A nanobody against the NaeI nicking enzyme

An arginine on a helix of the target lay at the centre of this site, with aliphatic, aromatic and acidic side chains of the binder gathered around it. The target was the type II nicking enzyme V.NaeI (vsr) from Lentzea aerocolonigenes, and the binder was a nanobody. All structures and outcomes described here were computed, and none was checked by experiment.

Target sequence: MSDKSSRAAARARAHASGTYPAPLNAGRSRNMQANRRSGTKPEAALRSALFKLGYRYRKDFLLRLGDGVKVKPDIVFTARKVAVFIDGCFWHVCPDHGRQPTTNEWYWSPKLRRNVERDRTVNQSLTNAGWRVLRVWEHEELQDAVAAVVDTLHHLEHGFDTSAED

Starting nanobody: DVQLVESGGGLVQAGGSLRLSCAASGFTFTLIIMYWGRQAPGKGREWVSDISYSGGETYYASSVKGRFTISRDNAKNTLYLQMNNLKPEDTALYYCVKDTYEGSTYEDSWGQGTQVTVSS

Computed backbone of the complex, before any changes:
């Protein structure tokens, strides 16, 4: 199986999990990584975009879950119980950019695997405590990330949130 | 204030068995992935095995798979390594290690180690 085919399969599995949003549109012009050229970190860009749309949230808010689990999502909507994480491609081994390191593999390969496993455990603990979890890759386009957050907050999949009278 | 105290090492003939233990304190043991590392004389450190916080998932280096079994007792805050069919190349100082989530790559907490020596 070619490397491109293997990454495509990995991307499909990540989207099927329901935690990572599918891209809204191929060929979108900018992504959150492109904002780093201007010195803007992905989390700051997403926070600013959401703030400009009128959303208010906590950053750096420590969540104390049952069983002693503590987690600090990048964006927290406390009233709606929505936790948003922006995952770095290296640390969280994204399907498109994840790489096994070639230096100190004895340490890094098992470490990165454990990070992925811990992400799963954190998602489960948050879900068990009644939180909705959204994870967004740092390589995603800003507008796609914004749309994913907004959809999560309002459950605006077509047919679910029809406030207009039919 | 993290403390990891390994024990159970010793001198054993090739083909023999040892069971290593690690008493842990200073953190919430049941919420942490734990692992064993080792360092042979004159060699660099090596990852040996790790275990999920519940004990449900285990992983092994290819050099020890099928011979070593990692386990944990969350009621006793203790990590174990059952080592069977020991070989001279398993001679090393064995370390109990507490994994660090999203921290520095070298800030995992390591114990002082317990020596395992396998004679031919």
């Amino acid at each position: 199986m070619s490397d491109k085919s293997s990454r495509a399969a990995a991307r499909a599995r990540a989207h099927a999990s329901g935690t990572y949003p599918a891209p809204l549109n191929a060929g979108r012009s900018r992504n959150m990584q492109a904002n780093r050229r201007s010195g803007t970190k992905p989390e700051a860009a997403l926070r600013s975009a959401l703030f400009k749309l009128g959303y208010r949230y906590r950053k750096d808010f420590l969540l104390r879950l049952g069983d002693g689990v503590k987690v600090k999502p990048d964006i927290v909507f406390t009233a709606r119980k929505v936790a948003v994480f922006i995952d770095g491609c290296f640390w969280h081994v994204c399907p498109d950019h994840g790489r096994q390191p070639t230096t100190n593999e004895w340490y890094w390969s098992p470490k990165l695997r454990r990070n992925v496993e811990r992400d799963r455990t954190v998602n489960q603990s948050l879900t068990n405590a009644g939180w909705r979890v959204l994870r967004v890759w740092e390589h995603e386009e800003l507008q796609d990330a914004v749309a994913a957050v907004v959809d999560t907050l309002h459950h605006l999949e077509h047919g679910f949130d029809t406030s207009a009278e039919d | 204030d993290v403390q990891l105290v390994e024990s159970g090492g010793g001198l054993v003939q090739a083909g023999g068995s040892l069971r290593l233990s690690c008493a842990a304190s200073g953190f919430t043991f049941t919420l942490i992935i734990m692992y064993w590392g080792r360092q042979a004389p004159g060699k660099g450190r090596e990852w040996v095995s790790d275990i999920s916080y519940s004990g449900g998932e285990t992983y092994y280096a290819s050099s020890v798979k099928g011979r070593f079994t990692i386990s944990r007792d969350n009621a006793k805050n203790t990590l174990y390594l059952q080592m069977n069919n020991l070989k001279p190349e398993d001679t090393a100082l064995y370390y109990c290690v507490k994994d660090t989530y999203e921290g520095s790559t070298y800030e995992d907490s390591w114990g002082q180690g317990t020596q395992v020596t396998v004679s031919s």

Numbering is sequential along each chain and follows no antibody scheme. The central arginine was target Arg114, which lay against binder Ile33 and Tyr35 and formed salt bridges with binder Asp50 and Asp99. Nearby, the nanobody framework covered target Trp106. Each round applied one or more swaps to the parent sequence, meaning the best design up to that point, and was judged against it.

Round 1, Tyr106Ser in CDR3, was predicted to be harmless, and the parent sequence stayed as it was. Binder Tyr106 had hydrogen-bonded to target Asn104. The serine variant could not be placed reliably, so its contacts offered no explanation for the tie.

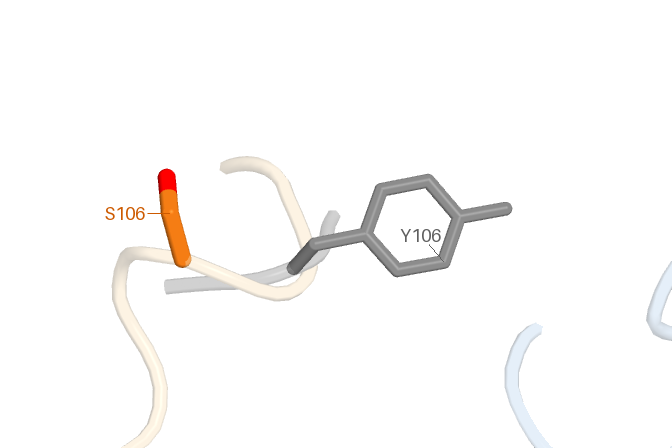
The Tyr106Ser swap, with the old side chain in gray and the new one in orange; target residues, blue in other close-ups, were too distant to be drawn. These views use one predicted model apiece and draw its polar contacts as dashes; the text follows the consensus of the predictions, so the two can differ.

In round 2, Thr105Tyr in CDR3 also came out as harmless and was not kept. The threonine had rested on target Tyr107 and Trp108, with a backbone hydrogen bond to Tyr107. The tyrosine held on to Tyr107 and reached target His15, Tyr20 and Trp106. However, the nanobody shifted, taking binder Leu31 off target Gly68 and Val69 and binder Tyr53 off target Thr121. The gains and losses may have cancelled.

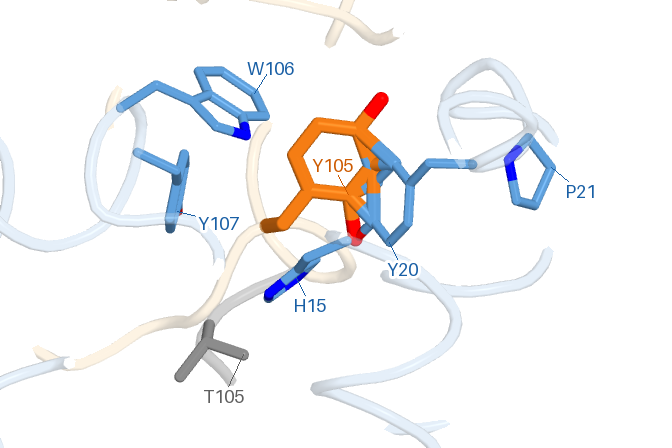
Thr105Tyr with target His15, Tyr20, Pro21, Trp106 and Tyr107.

Round 3 brought Leu31Glu in CDR1, which was predicted to be helpful and entered the parent sequence. Leucine had leaned on target Gly68 and Val69, whereas glutamate lay along target Lys70 and formed a salt bridge with it. Binder Tyr53 also gained a hydrogen bond to target Arg118. An acid probably suited this basic edge of the site better than a hydrocarbon did.

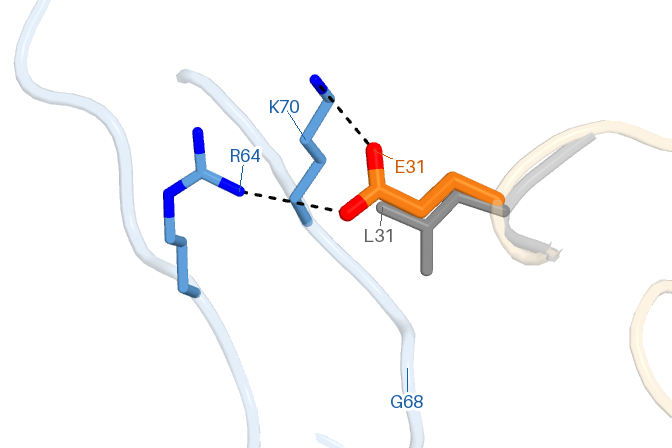
Leu31Glu with target Arg64, Gly68 and Lys70.

Ile33Glu in CDR1, the swap of round 4, was predicted to be very harmful and was dropped. Isoleucine had pressed against target Arg114, while the glutamate variant had no dependable binding geometry. An acid beside an arginine can look attractive, but it may have cost nonpolar contact and crowded more negative charge near binder Asp50 and Asp99.

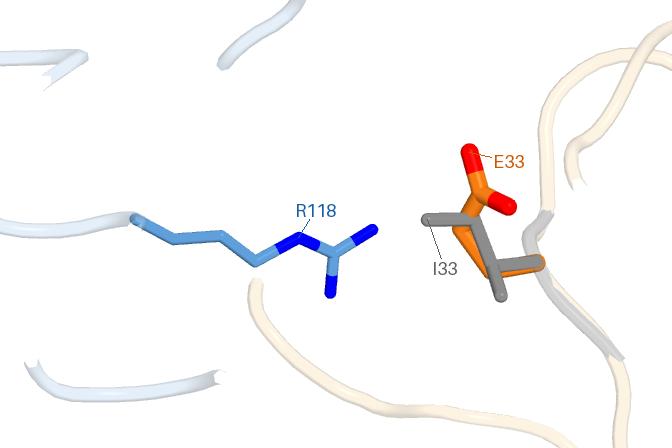
Ile33Glu with target Arg118.

Round 5 tried Tyr59Gln in CDR2, a harmless swap by prediction that was not carried forward. In this parent sequence the tyrosine simply rested against target Arg113, and glutamine did likewise, which may explain the tie. The nanobody also moved, bringing its framework Arg45 to the backbone of target Gly18 and Thr19 without net benefit.

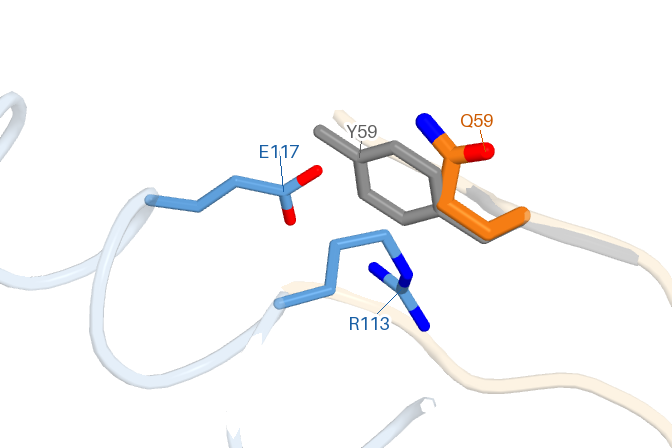
Tyr59Gln with target Arg113 and Glu117.

In round 6, Ile33Gln was predicted to be harmful and was set aside. Like isoleucine, glutamine touched target Arg114, and it added a hydrogen bond to that residue's backbone. Elsewhere, binder Thr28 picked up a hydrogen bond to target Lys70, but binder Glu31 lost its salt bridge to that lysine and binder Asp108 lost a hydrogen bond to target Tyr107. The new contacts apparently did not repay those losses.

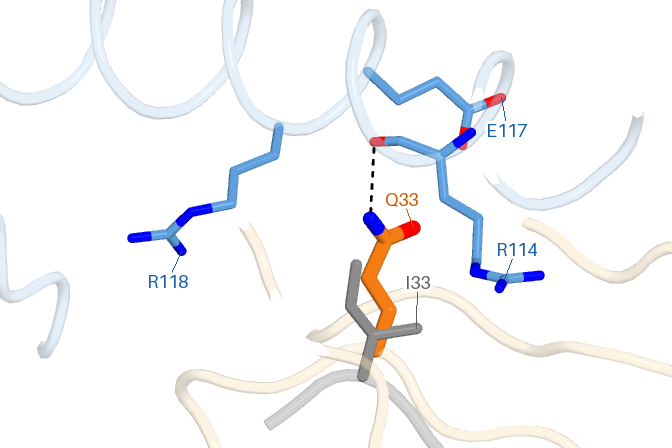
Ile33Gln with target Arg114, Glu117 and Arg118.

For round 7, Ile33Tyr, the prediction was helpful, and the variant became the parent sequence. Where isoleucine had met only target Arg114, tyrosine lay against both Arg114 and Arg118. A broad aromatic face is a good partner for arginine and plausibly accounted for the gain. Binder Thr100 also acquired a further hydrogen bond to target Lys111, although binder Tyr53 gave up its bond to target Arg118.

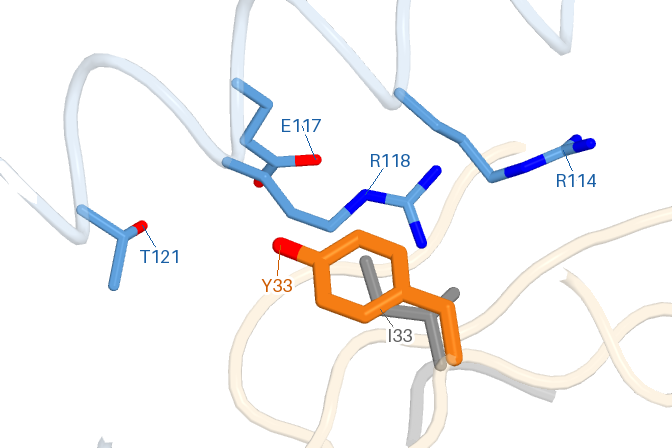
Ile33Tyr with target Arg114, Glu117, Arg118 and Thr121.

Round 8 combined Thr100Trp + Gly103Trp in CDR3, and the pair was predicted to be harmless, leaving the parent sequence unchanged. Binder Trp100 kept the backbone hydrogen bond to target Lys111 but lost the one made by the threonine side chain. Binder Gly103 had only grazed the target, whereas Trp103 reached target Lys72 as the nanobody repositioned. The added bulk bought nothing overall, and the separate effects of the swaps could not be told apart.

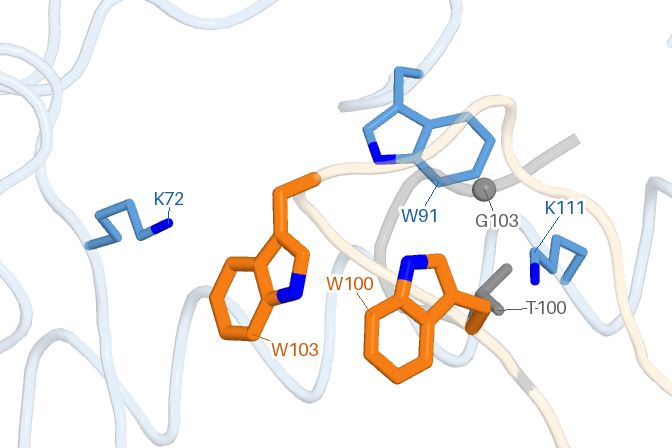
Thr100Trp + Gly103Trp with target Lys72, Trp91 and Lys111.

Ile32Asp + Tyr35Trp in CDR1 followed in round 9, was likewise modelled as harmless, and was not retained. Neither isoleucine nor aspartate at binder position 32 made a lasting contact. Binder Trp35 preserved the tyrosine's contact with target Arg114 and extended to target Trp106 and Tyr107, while binder Thr100 lost its side-chain bond to target Lys111. Here too, a wider reach did not yield a better design.

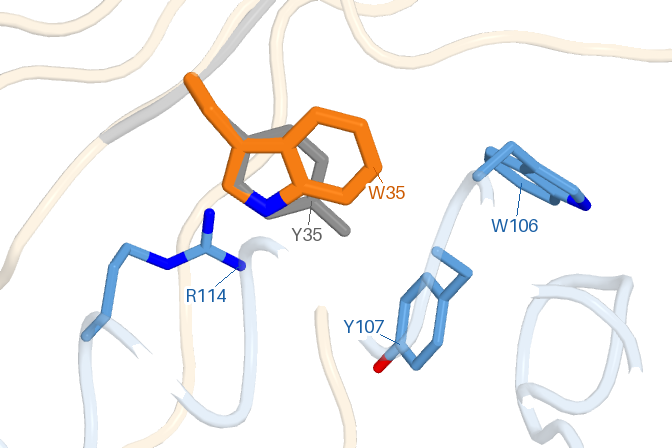
Tyr35Trp with target Trp106, Tyr107 and Arg114.

Round 10, Tyr33Leu, was predicted to be strongly harmful, so tyrosine stayed. The ring had spanned target Arg114 and Arg118, and with leucine no trustworthy arrangement of the complex emerged. Since isoleucine had supported an interface in earlier designs, shape seemed to matter at this position as well as nonpolar character.

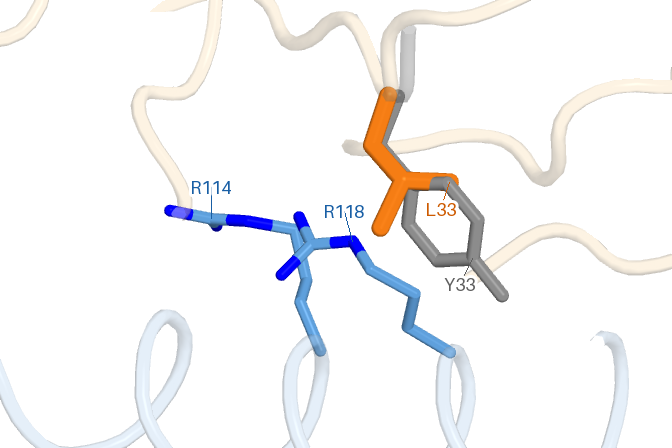
Tyr33Leu with target Arg114 and Arg118.

Round 11 made the swaps Ile32Tyr + Glu57Ser, which together were predicted to be helpful and joined the parent sequence. In CDR1, Tyr32 hydrogen-bonded to target Lys70, where isoleucine had had no steady partner. In CDR2, Glu57 had sat against the like charge of target Glu117, and serine replaced that pairing with a hydrogen bond. Binder Glu31 and Tyr53 also settled onto target Gly68. Either the new bond to the lysine or the relief of repulsion could have contributed, as neither swap was tried alone.

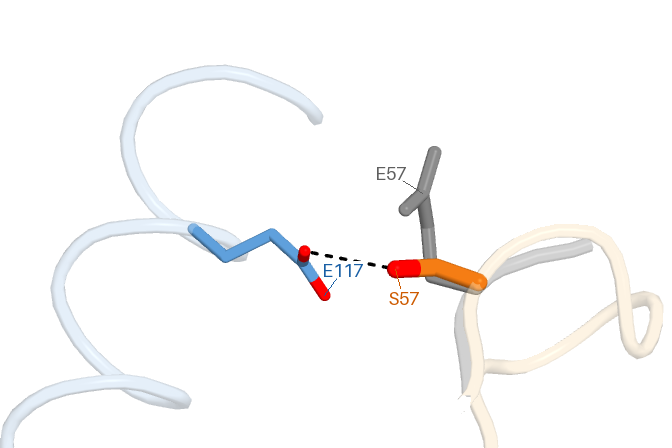
Glu57Ser with target Glu117.

Asp50Lys in CDR2, tried in round 12, was computed to be severely harmful and was discarded. The aspartate had formed salt bridges with target Arg113 and Arg114, and the lysine variant could not be positioned with any certainty. Reversing the charge most likely turned attraction into repulsion at the centre of the site.

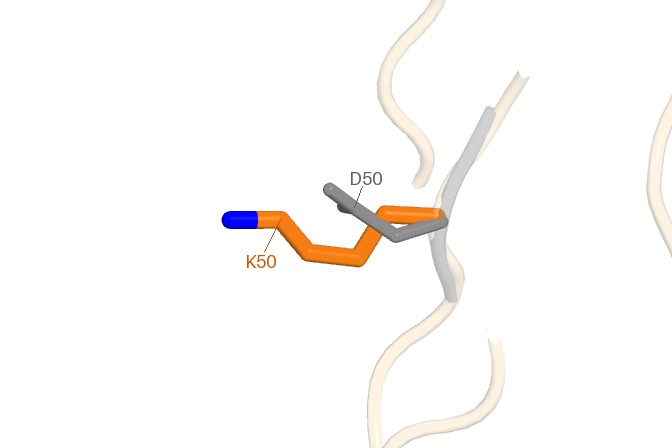
Asp50Lys, with no target residue near enough to be drawn.

In round 13, Gly103Gln was predicted to be harmless but was not adopted. In this parent sequence the glycine made backbone hydrogen bonds to target Tyr107 and Lys111, whereas glutamine merely brushed target Asp74. Neighbouring binder Glu102 left target Trp91 and His92 for a salt bridge with target Lys70. The loop appeared to have traded one set of contacts for another of similar worth.

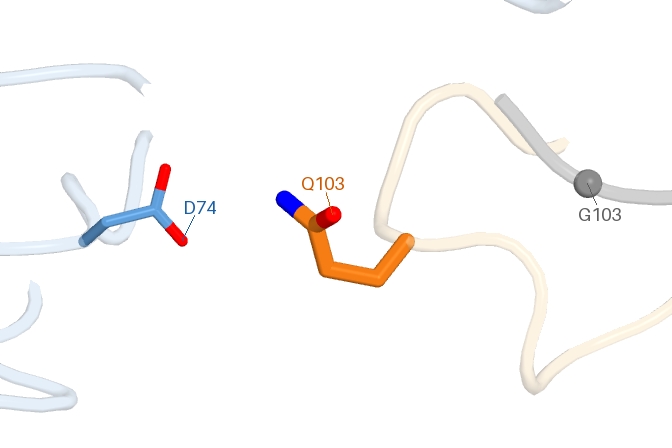
Gly103Gln with target Asp74.

Round 14 returned to Tyr59Gln, which this time was predicted to be harmful and was rejected. The tyrosine now both rested on target Arg113 and hydrogen-bonded to target Glu117, and glutamine scarcely reached either. Among other losses, binder Asp50 gave up its salt bridge to target Arg113. A swap tolerated in round 5 had become costly, perhaps because the tyrosine was doing more in this parent sequence.

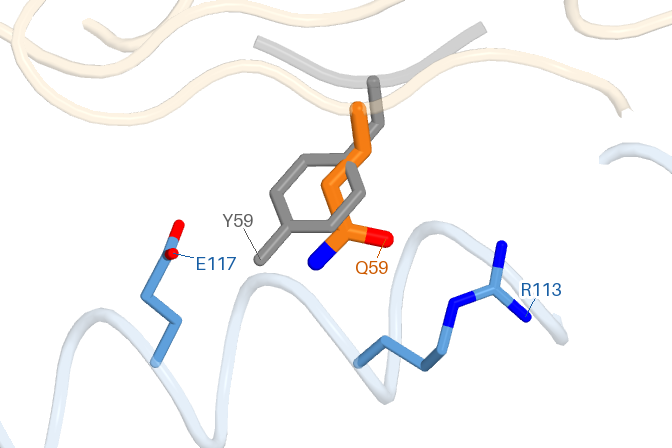
Tyr59Gln in round 14, with target Arg113 and Glu117.

The best design overall was that of round 11, carrying Leu31Glu + Ile32Tyr + Ile33Tyr + Glu57Ser. It ranked far above the starting nanobody, and its interface was predicted with confidence.

Final nanobody: DVQLVESGGGLVQAGGSLRLSCAASGFTFTEYYMYWGRQAPGKGREWVSDISYSGGSTYYASSVKGRFTISRDNAKNTLYLQMNNLKPEDTALYYCVKDTYEGSTYEDSWGQGTQVTVSS

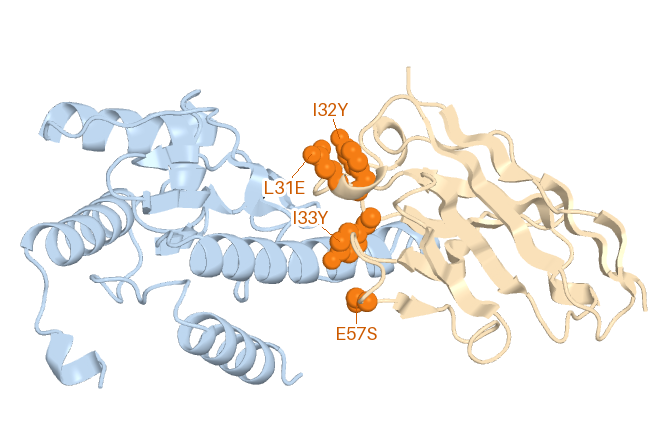
The whole final complex, with the target in pale blue, the binder in pale orange and the side chains that differ from the start as orange spheres.

The predictions favored a binder that met the target's basic helix with well-placed acids and aromatic rings. Binder Asp50 paired with target Arg113 and Arg114, and binder Asp99, which was never varied, paired with target Lys111, Arg114 and Arg118. Tyrosine was the best residue tried at binder position 33, covering target Arg114 and Arg118. Target Glu117 was met by neutral hydroxyl groups from binder Tyr33, Ser57 and Tyr59. At the edge of the site, an acid at binder position 31 engaged target Arg64 and Lys70, with binder Tyr32 also bonding to the lysine. The unaltered framework residues Arg45, Trp47 and Trp110 covered target Trp106 and Pro110.

The predictions argued against lysine at binder position 50, against glutamate, glutamine or leucine at 33, and against glutamine at 59 in the final setting. An acid at 57 was probably also unfavorable, though that evidence came from a paired swap. Larger side chains at binder positions 35, 100, 103 and 105 were tolerated in the combinations tried, but they rearranged contacts without any predicted gain.